Client: The target is a DUF2190 domain-containing protein: MSQKIVVLALTVTASGAVAGHRFVGFDGAQVAASGGDAMGVAGHDAVDGQDLALDVMGTSVVETAGAVAVGDEVVSDASGMAITNPGVGGEIVLARALDSAAGAGEFIEVLLVR

The starting minibinder is: SKEEREERLAKRNRKLEELKDMTNVLMSKNPEFQRKHQALERKFRKAKSPGERRRIWEQLISLLWKEPGPTMEEIIPDLRQ

Backbone model:
């Protein structure tokens, strides 16, 4: 598990189940749309209605859904996982990668840029 | 070079830790900052819509950027090409 430097963390009531290390939207739900907006990264697993700590400013650790290079623009996939910005338009850049990943299922430190 | 990039990333982490430390000092030693931050956190927790939550989220981030300390752009110059 990568280290993180959390400058600001906030608590939200989870809307639906949220896996730790996933992007979470302003509705309190794990991001469900590729390129979707997020307020932060879940610090732990949560079930619907549970208090969920979100990393909002600084660096956090996000699970990858594919290969990522250091310095890449990071967006969410449809499961709240980090992917490199595909550049097809309309994606909201959430972070910059501070680690690389060779593929899905890795955990990388990202710098939150929202 | 790779060594230069790694050195710039290390400097960024030190700057982020300085920002985190400064935020902790403001919360413990600056009563006006503490009151503003805590009030916004309470409002954020009570927000009932994504739009309301976004507005308060923006205010919390903006409060930190308006206090003494490095800006996010100062923290991440190495990622700008």
């Amino acid at each position: 598990m990568s280290q993180k430097i959390v400058v600001l963390a906030l608590t939200v009531t989870a809307s639906g189940a949220v896996a730790g290390h996933r992007f979470v939207g302003f509705d309190g739900a794990q991001v469900a749309a590729s390129g979707g907006d997020a307020m932060g990264v879940a610090g732990h697993d949560a079930v619907d209605g549970q208090d969920l700590a979100l990393d909002v400013m600084g660096t956090s650790v996000v699970e990858t859904a594919g290969a990522v290079a250091v310095g890449d623009e990071v967006v969410s996939d449809a499961s709240g996982m980090a992917i490199t910005n595909p550049g097809v338009g309309g994606e909201i850049v959430l972070a910059r990668a501070l680690d690389s990943a060779a593929g899905a299922g890795e955990f990388i430190e990202v710098l939150l840029v929202r | 070079s790779k060594e230069e990039r790694e050195e710039r990333l290390a400097k960024r982490n030190r700057k982020l830790e300085e920002l985190k430390d400064m935020t902790n000092v403001l919360m413990s030693k600056n009563p006006e900052f503490q009151r503003k931050h805590q009030a916004l956190e309470r409002k954020f927790r009570k927000a009932k819509s994504p739009g309301e939550r976004r507005r308060i989220w923006e205010q919390l981030i903006s409060l930190l950027w308006k206090e003494p300390g490095p800006t996010m752009e100062e923290i991440i110059p190495d990622l700008r090409q």

Consultant: Every structure and every change in binding discussed here is a computed prediction, not a measurement.

Client: Is the binder mutant Leu16Glu/Glu41Ile/Arg53Ser predicted to bind worse than the starting design?

Consultant: Yes, far worse, and it has no reliable modelled pose. In the starting binder, Leu16 rests against target Ile5, Glu41 grazes target Leu10, and Arg53 touches target Val12 and Met39 while hydrogen bonding to the target's Phe26 backbone. Placing a charge beside Ile5 or shortening the arginine could each hurt, but their effects cannot be separated.

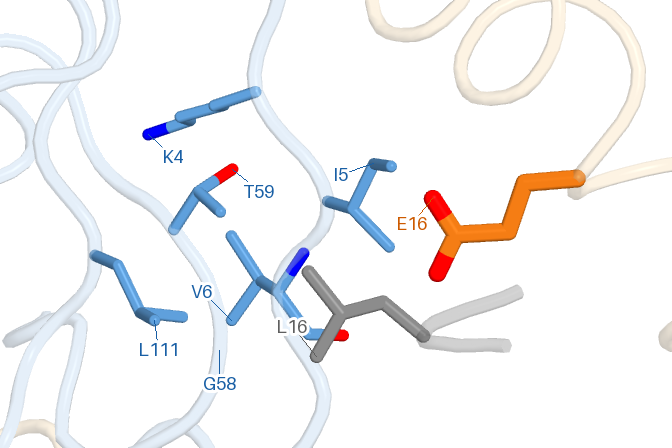
Leu16Glu laid onto the earlier pose, with the old side chain gray, the new one orange, and target residues including Ile5, Val6 and Leu111 blue. Dashes in these pictures mark polar contacts in a single prediction; some don't hold up in repeat predictions, and the text doesn't count them.

Client: True or false: Arg12Tyr would cost the binder some predicted binding.

Consultant: False; binding is expected to hold. In the binder's first helix, Arg12 leans on target Leu98, whereas tyrosine meets target Leu111. One leucine contact seems to substitute for another, and the starting design remains the current lead.

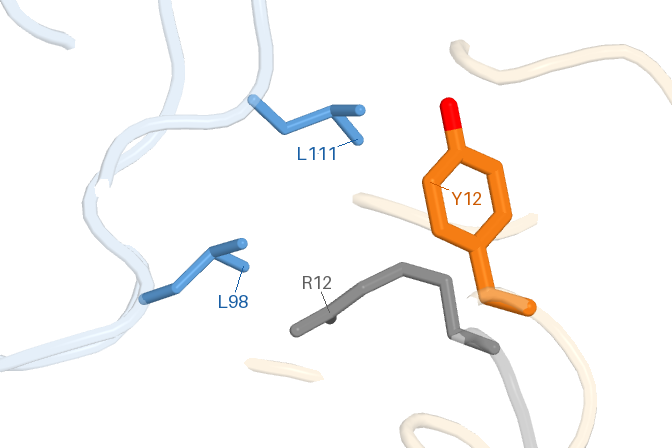
Arg12Tyr with target Leu98 and Leu111.

Client: Explain briefly how Arg12Ser changes binding.

Consultant: It leaves predicted binding about as it is, so it is not kept. The small serine gives up target Leu98 and finds no lasting partner, which suggests that this side chain contributes little.

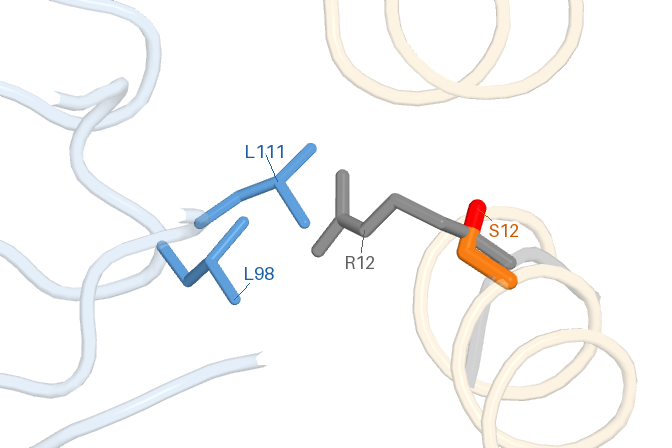
Arg12Ser with target Leu98 and Leu111.

Client: Does the Trp57Asp mutant lose affinity?

Consultant: Yes, the predicted loss is large, and no convincing pose remains. Trp57, in the binder's third helix, lies against target Phe26, Met39, Val56 and Arg114 and hydrogen bonds to the Met39 backbone. A short, charged aspartate probably cannot cover this largely nonpolar patch and is costly to pull out of water.

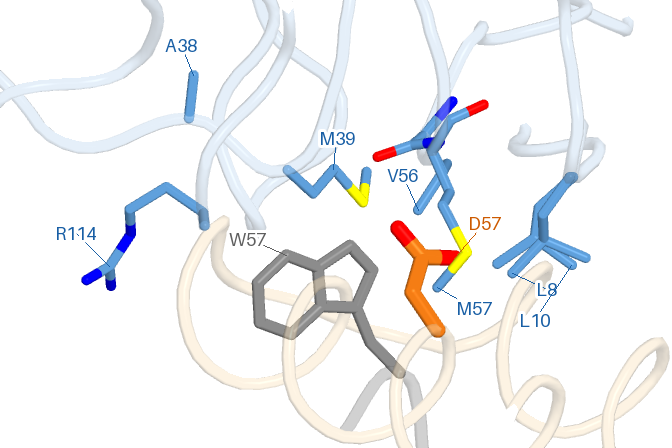
Trp57Asp laid onto the earlier pose, with target Met39, Val56 and Arg114.

Client: If the binder carried Arg54Gln, would its binding get stronger?

Consultant: Yes, it is predicted to strengthen, and this becomes the current lead. Binder Arg54 forms a salt bridge with target Asp37 but also sits near the positive target Arg114. Glutamine drops both charge interactions while keeping the contact with target Phe26. Relief from repulsion may outweigh the lost bridge.

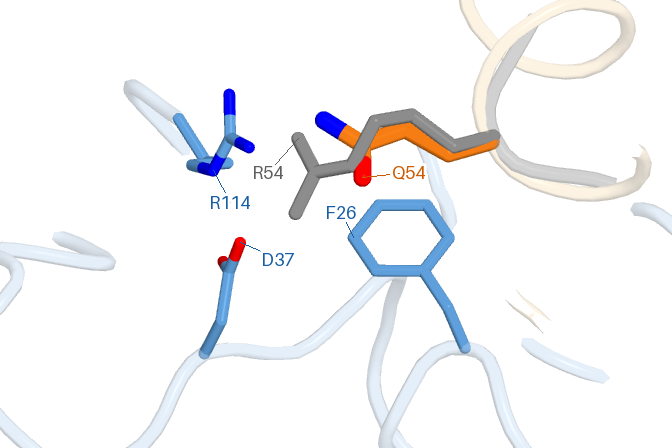
Arg54Gln with target Phe26, Asp37 and Arg114.

Client: Is Gln54Arg/Pro68Phe worse at binding than the current lead?

Consultant: No, it is predicted to be better, and it takes over. Binder Arg54 returns with its salt bridge and repulsion, while Phe68 reaches Val7 on a target strand, where proline had no stable contact. Binder Leu64 also gains Val7, and binder Arg12 hydrogen bonds to the target's Leu98 backbone. Pro68Phe is now the only difference from the start, so it earns the credit, plausibly through added hydrophobic contact.

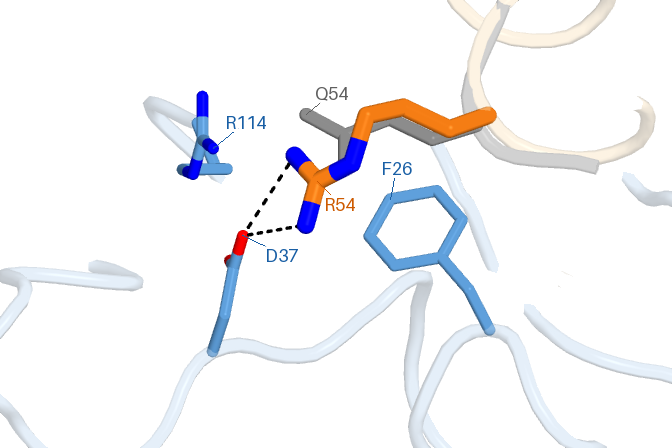
Gln54Arg with target Phe26, Asp37 and Arg114.

Client: True or false: Leu19Val/Arg53His/Arg80Met would cost some binding.

Consultant: True; much of the predicted binding is lost. Binder Val19 keeps target Val7 but lets go of Ile5, and binder Lys20 and His37 lose target Ile5 and Leu8, respectively. Yet His53 preserves the hydrogen bond to target Phe26, and Met80 replaces repulsion from target Arg96 with packing. Thinner contact along the target's first strand may matter, but no single mutation can be blamed.

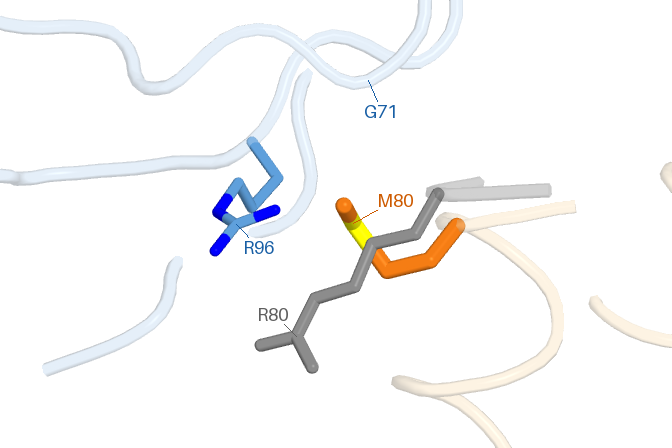
Arg80Met with target Gly71 and Arg96.

Client: What does Lys20Ile/Arg53Met do to binding?

Consultant: It erodes predicted binding. Binder position 20 touches target Ile5 either way. Met53 settles against target Met39, but its side chain cannot donate arginine's hydrogen bond to the target's Phe26 backbone. That is one possible cause, though binder Leu79 also parts from target Leu98.

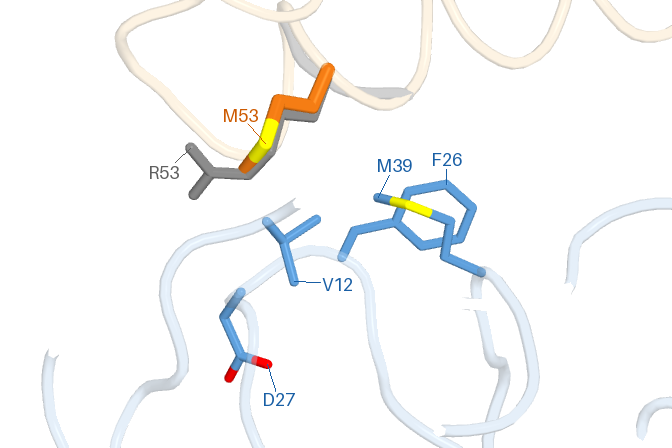
Arg53Met with target Val12, Phe26, Asp27 and Met39.

Client: Does Pro50Val lose affinity for the target?

Consultant: No, computed affinity is preserved, and the current lead stays. Proline and valine both sit against Phe26 and Asp27 in a target loop, so either compact nonpolar side chain appears adequate.

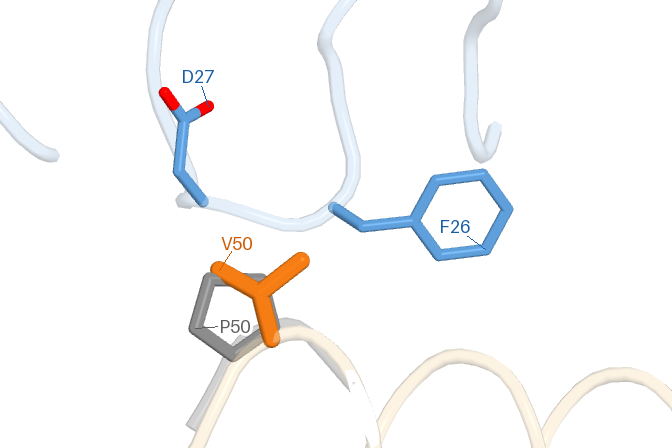
Pro50Val with target Phe26 and Asp27.

Client: Would binding get stronger with Trp57Phe?

Consultant: No, it is predicted to weaken instead. Phenylalanine still meets target Phe26, Met39, Val56 and Arg114, but it lacks the ring NH that bonds to the Met39 backbone. Binder His37 and Leu64 also lose target Leu8 and Val7, respectively. The missing bond or the looser fit nearby could account for the decline in this design.

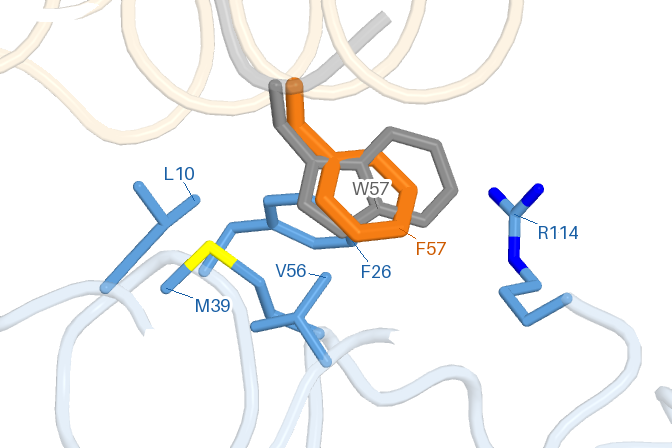
Trp57Phe with target Phe26, Met39, Val56 and Arg114.

Client: Is Arg53Ala/Ile76Leu/Arg80Glu a poorer binder than the current lead?

Consultant: Yes, it is modelled as worse. Binder Leu76 keeps target Leu111 and adds Arg96, and Glu80 removes the repulsion from that arginine without forming a steady salt bridge. Ala53, however, only brushes target Phe26 and loses the backbone hydrogen bond. That loss is a reasonable suspect, although it is not isolated here.

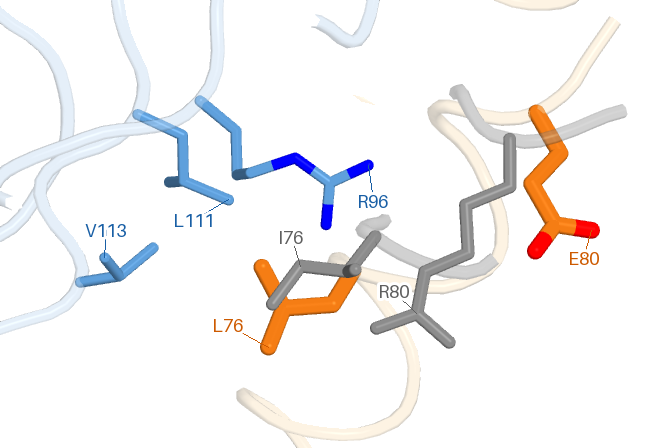
Ile76Leu/Arg80Glu with target Arg96, Leu111 and Val113.

Client: True or false: the binder would give up some binding with Leu16Val/Phe44Ile.

Consultant: True, and the predicted drop is large. Phe44, in the binder's second helix, spans target Leu10, Val12 and Met39, while isoleucine reaches only Leu10. Val16 still touches target Ile5, but nearby binder Leu19 loses its contacts. Both replacements are smaller and branch close to the backbone, which may suit neither the helices nor this hydrophobic surface.

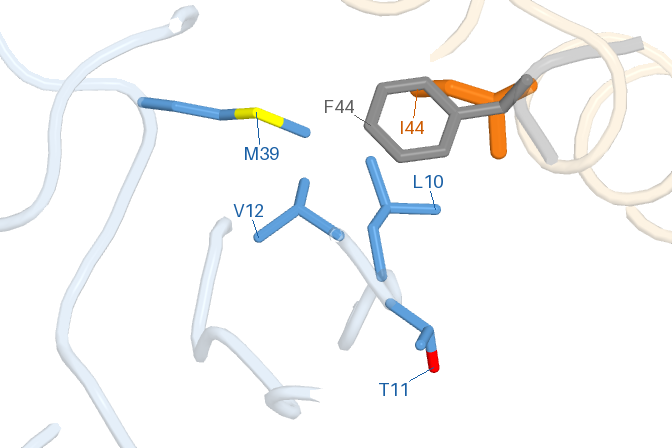
Phe44Ile with target Leu10, Val12 and Met39.

Client: How, in short, does Leu16Tyr/Trp57Gln change binding?

Consultant: It sharply erodes predicted binding. Binder Gln57 keeps the hydrogen bond to the target's Met39 backbone and touches target Leu10, Phe26 and Val56, but no longer packs against Met39 or Arg114. Tyr16 stays on target Ile5 while binder Leu19 and Lys20 come away from it. Either mutation could be responsible, and keeping the hydrogen bond is evidently not enough.

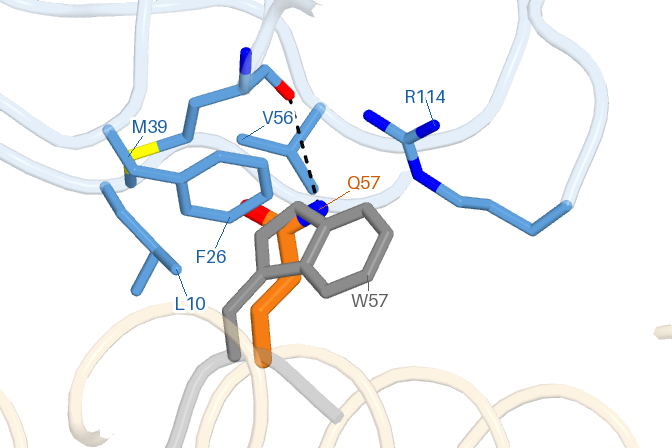
Trp57Gln with target Leu10, Phe26, Met39 and Val56.

Client: Does the Leu19Glu mutant lose affinity?

Consultant: Yes, a great deal of predicted affinity is lost. Binder Leu19 lies against target Ile5 and Val7, whereas glutamate holds no stable contact, and other contacts from the first helix rearrange. A carboxylate is probably poorly tolerated beside this nonpolar strand.

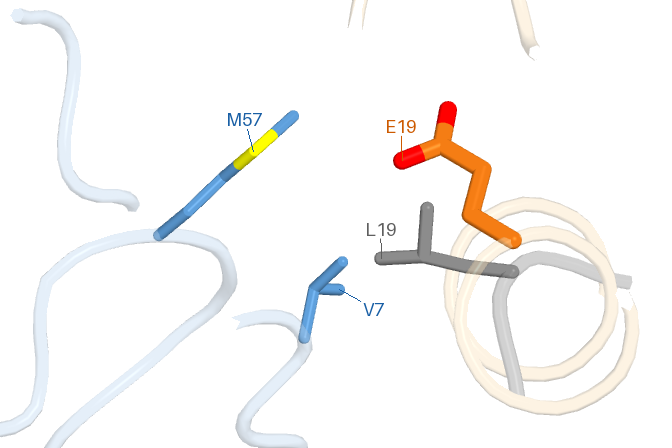
Leu19Glu, with the old binder laid onto the new pose, near target Val7 and Met57.

Client: If the binder carried Asn24Leu/Met72Ile/Pro77Leu, would it bind more strongly?

Consultant: Yes, stronger binding is predicted, and all three join Phe68 in the current lead. Neither Leu24 nor Leu77 steadily touches the target, and Ile72 keeps methionine's partners, target Met57 and Leu111. Elsewhere, binder Ile76 gains target Val113 and binder Leu79 gains target Arg96, while binder Leu19 loses its packing with target Ile5 and Val7. The benefit may be indirect, perhaps a better seated third helix once proline is gone, but the contacts do not single out a cause.

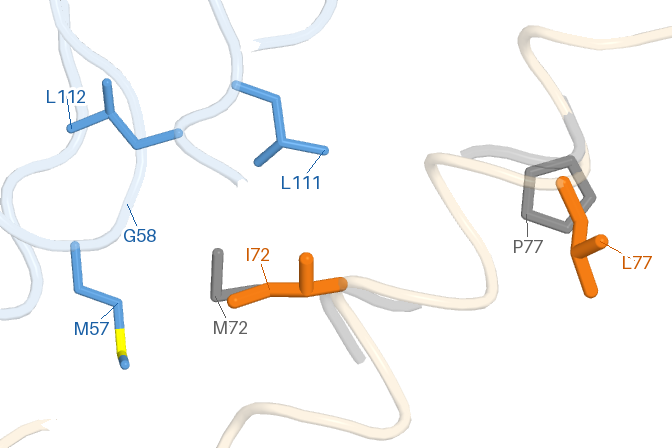
Met72Ile/Pro77Leu with target Met57, Gly58, Leu111 and Leu112.

Client: Is Ile56Val/Trp57Phe worse at binding than this lead?

Consultant: No, they are predicted to be comparable, so the lead is unchanged. Binder position 56 has no regular target partner before or after. Phe57 retains tryptophan's packing partners and again loses the hydrogen bond to target Met39. That bond thus seems dispensable in some settings, though it is unclear whether the newer lead or the accompanying mutation makes the difference.

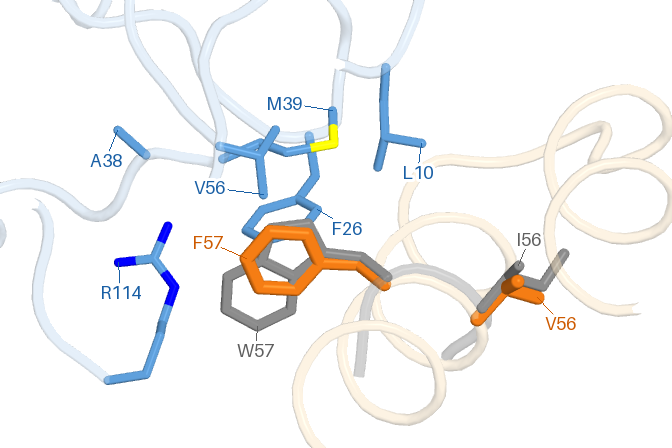
Ile56Val/Trp57Phe with target Phe26, Met39, Val56 and Arg114.

Client: True or false: Leu19Ile/Lys20Trp/Arg53Ile would cost some binding.

Consultant: True; predicted binding falls. Binder position 19 only skims the target either way, and Trp20 makes firmer contact with target Ile5. Ile53 trades the hydrogen bond to target Phe26 for contact with Met39, while binder His37 and Ile72 lose target Leu8 and Met57, respectively. The added nonpolar contact apparently fails to compensate.

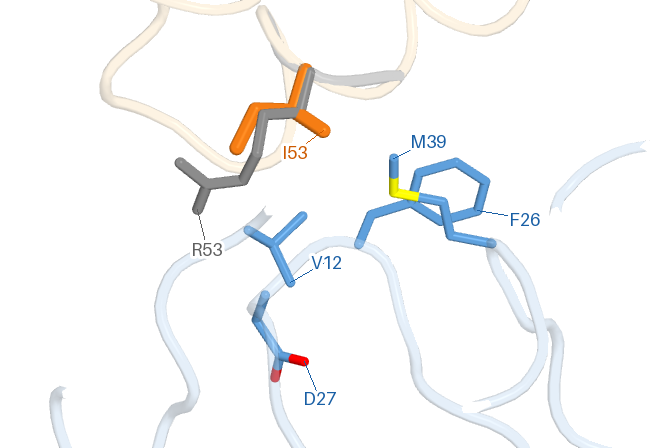
Arg53Ile with target Val12, Phe26, Asp27 and Met39.

Client: Describe briefly how Leu16Met/Phe44Ser/Arg54Asn affects binding.

Consultant: It severely erodes predicted binding, leaving no trustworthy pose to inspect. In the current lead, Leu16 touches target Ile5 and Leu98, Phe44 covers target Leu10, Val12 and Met39, and Arg54 pairs with target Asp37. Replacing the large ring with a small polar serine is the likeliest problem, though the other mutations may contribute.

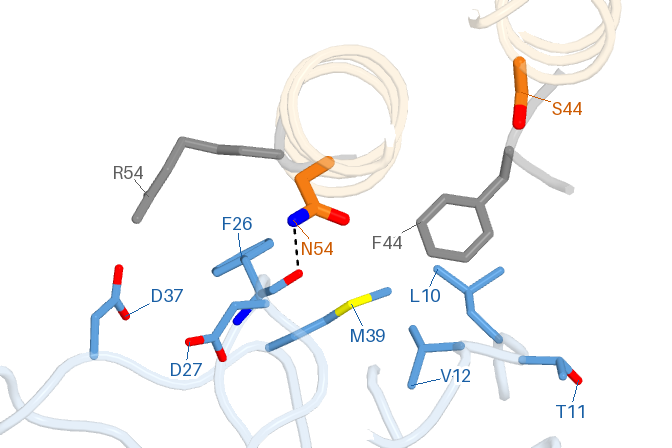
Phe44Ser/Arg54Asn with target Leu10, Val12, Phe26, Asp37 and Met39.

Client: Does Met22Gly/Trp57Phe/Trp65Lys lose affinity?

Consultant: No, modelled affinity is preserved, but the mutations are not carried forward. Binder position 22 makes no lasting target contact, and position 65 makes only glancing ones as either tryptophan or lysine. Phe57 again covers the same target patch without the hydrogen bond, suggesting that an aromatic ring can suffice in this background.

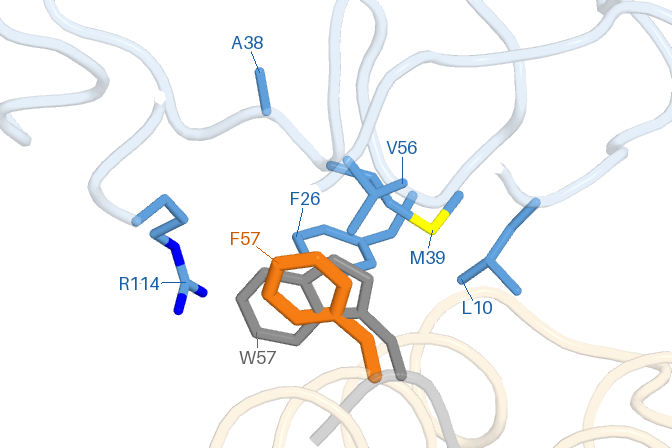
Trp57Phe with target Phe26, Met39, Val56 and Arg114.

Client: Which design is best overall?

Consultant: The one carrying Asn24Leu/Pro68Phe/Met72Ile/Pro77Leu, which is predicted to bind far better than the start and has a confidently modelled interface. Its sequence is: SKEEREERLAKRNRKLEELKDMTLVLMSKNPEFQRKHQALERKFRKAKSPGERRRIWEQLISLLWKEFGPTIEEIILDLRQ

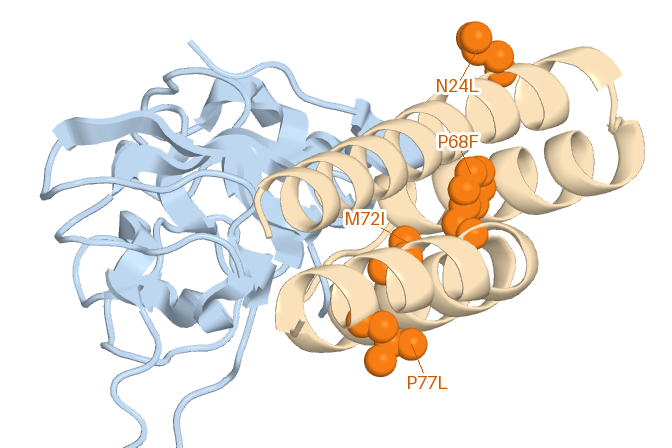
The whole final complex, with the target pale blue, the binder pale orange, and side chains that differ from the start as orange spheres.

Client: What does this target want from a binder?

Consultant: The predictions favor broad hydrophobic coverage of its strands, built around three binder aromatics. Phe44 covers target Leu10, Val12 and Met39; Trp57 covers target Phe26, Met39, Val56 and Arg114; and Phe68 reaches target Val7. Tryptophan is the safer choice at 57, since phenylalanine holds up only in some combinations.

Aliphatic side chains extend that surface. Binder Leu16 meets target Ile5 and Leu98, while binder Leu60, Ile61 and Leu64 together cover target Val7, Leu8, Leu10 and Met57. Farther along, binder Ile72, Ile75, Ile76 and Leu79 line the region around target Arg96, Leu111 and Val113. Binder Leu24, Ile72 and Leu77 are favored as a set.

The predictions also favor keeping binder Arg53, which bonds to the target's Phe26 backbone: every mutant replacing it fares worse, although each carries other changes. Binder position 54 does not seem to need its salt bridge, as glutamine improves on the start, but Gln54 together with Phe68 is untested. Binder positions 12 and 50 tolerate the replacements tried. The clearest things to avoid are negative charges at binder positions 19 and 57. Combined mutants also caution against shrinking Phe44, replacing Leu16 or putting a nonaromatic polar side chain at 57.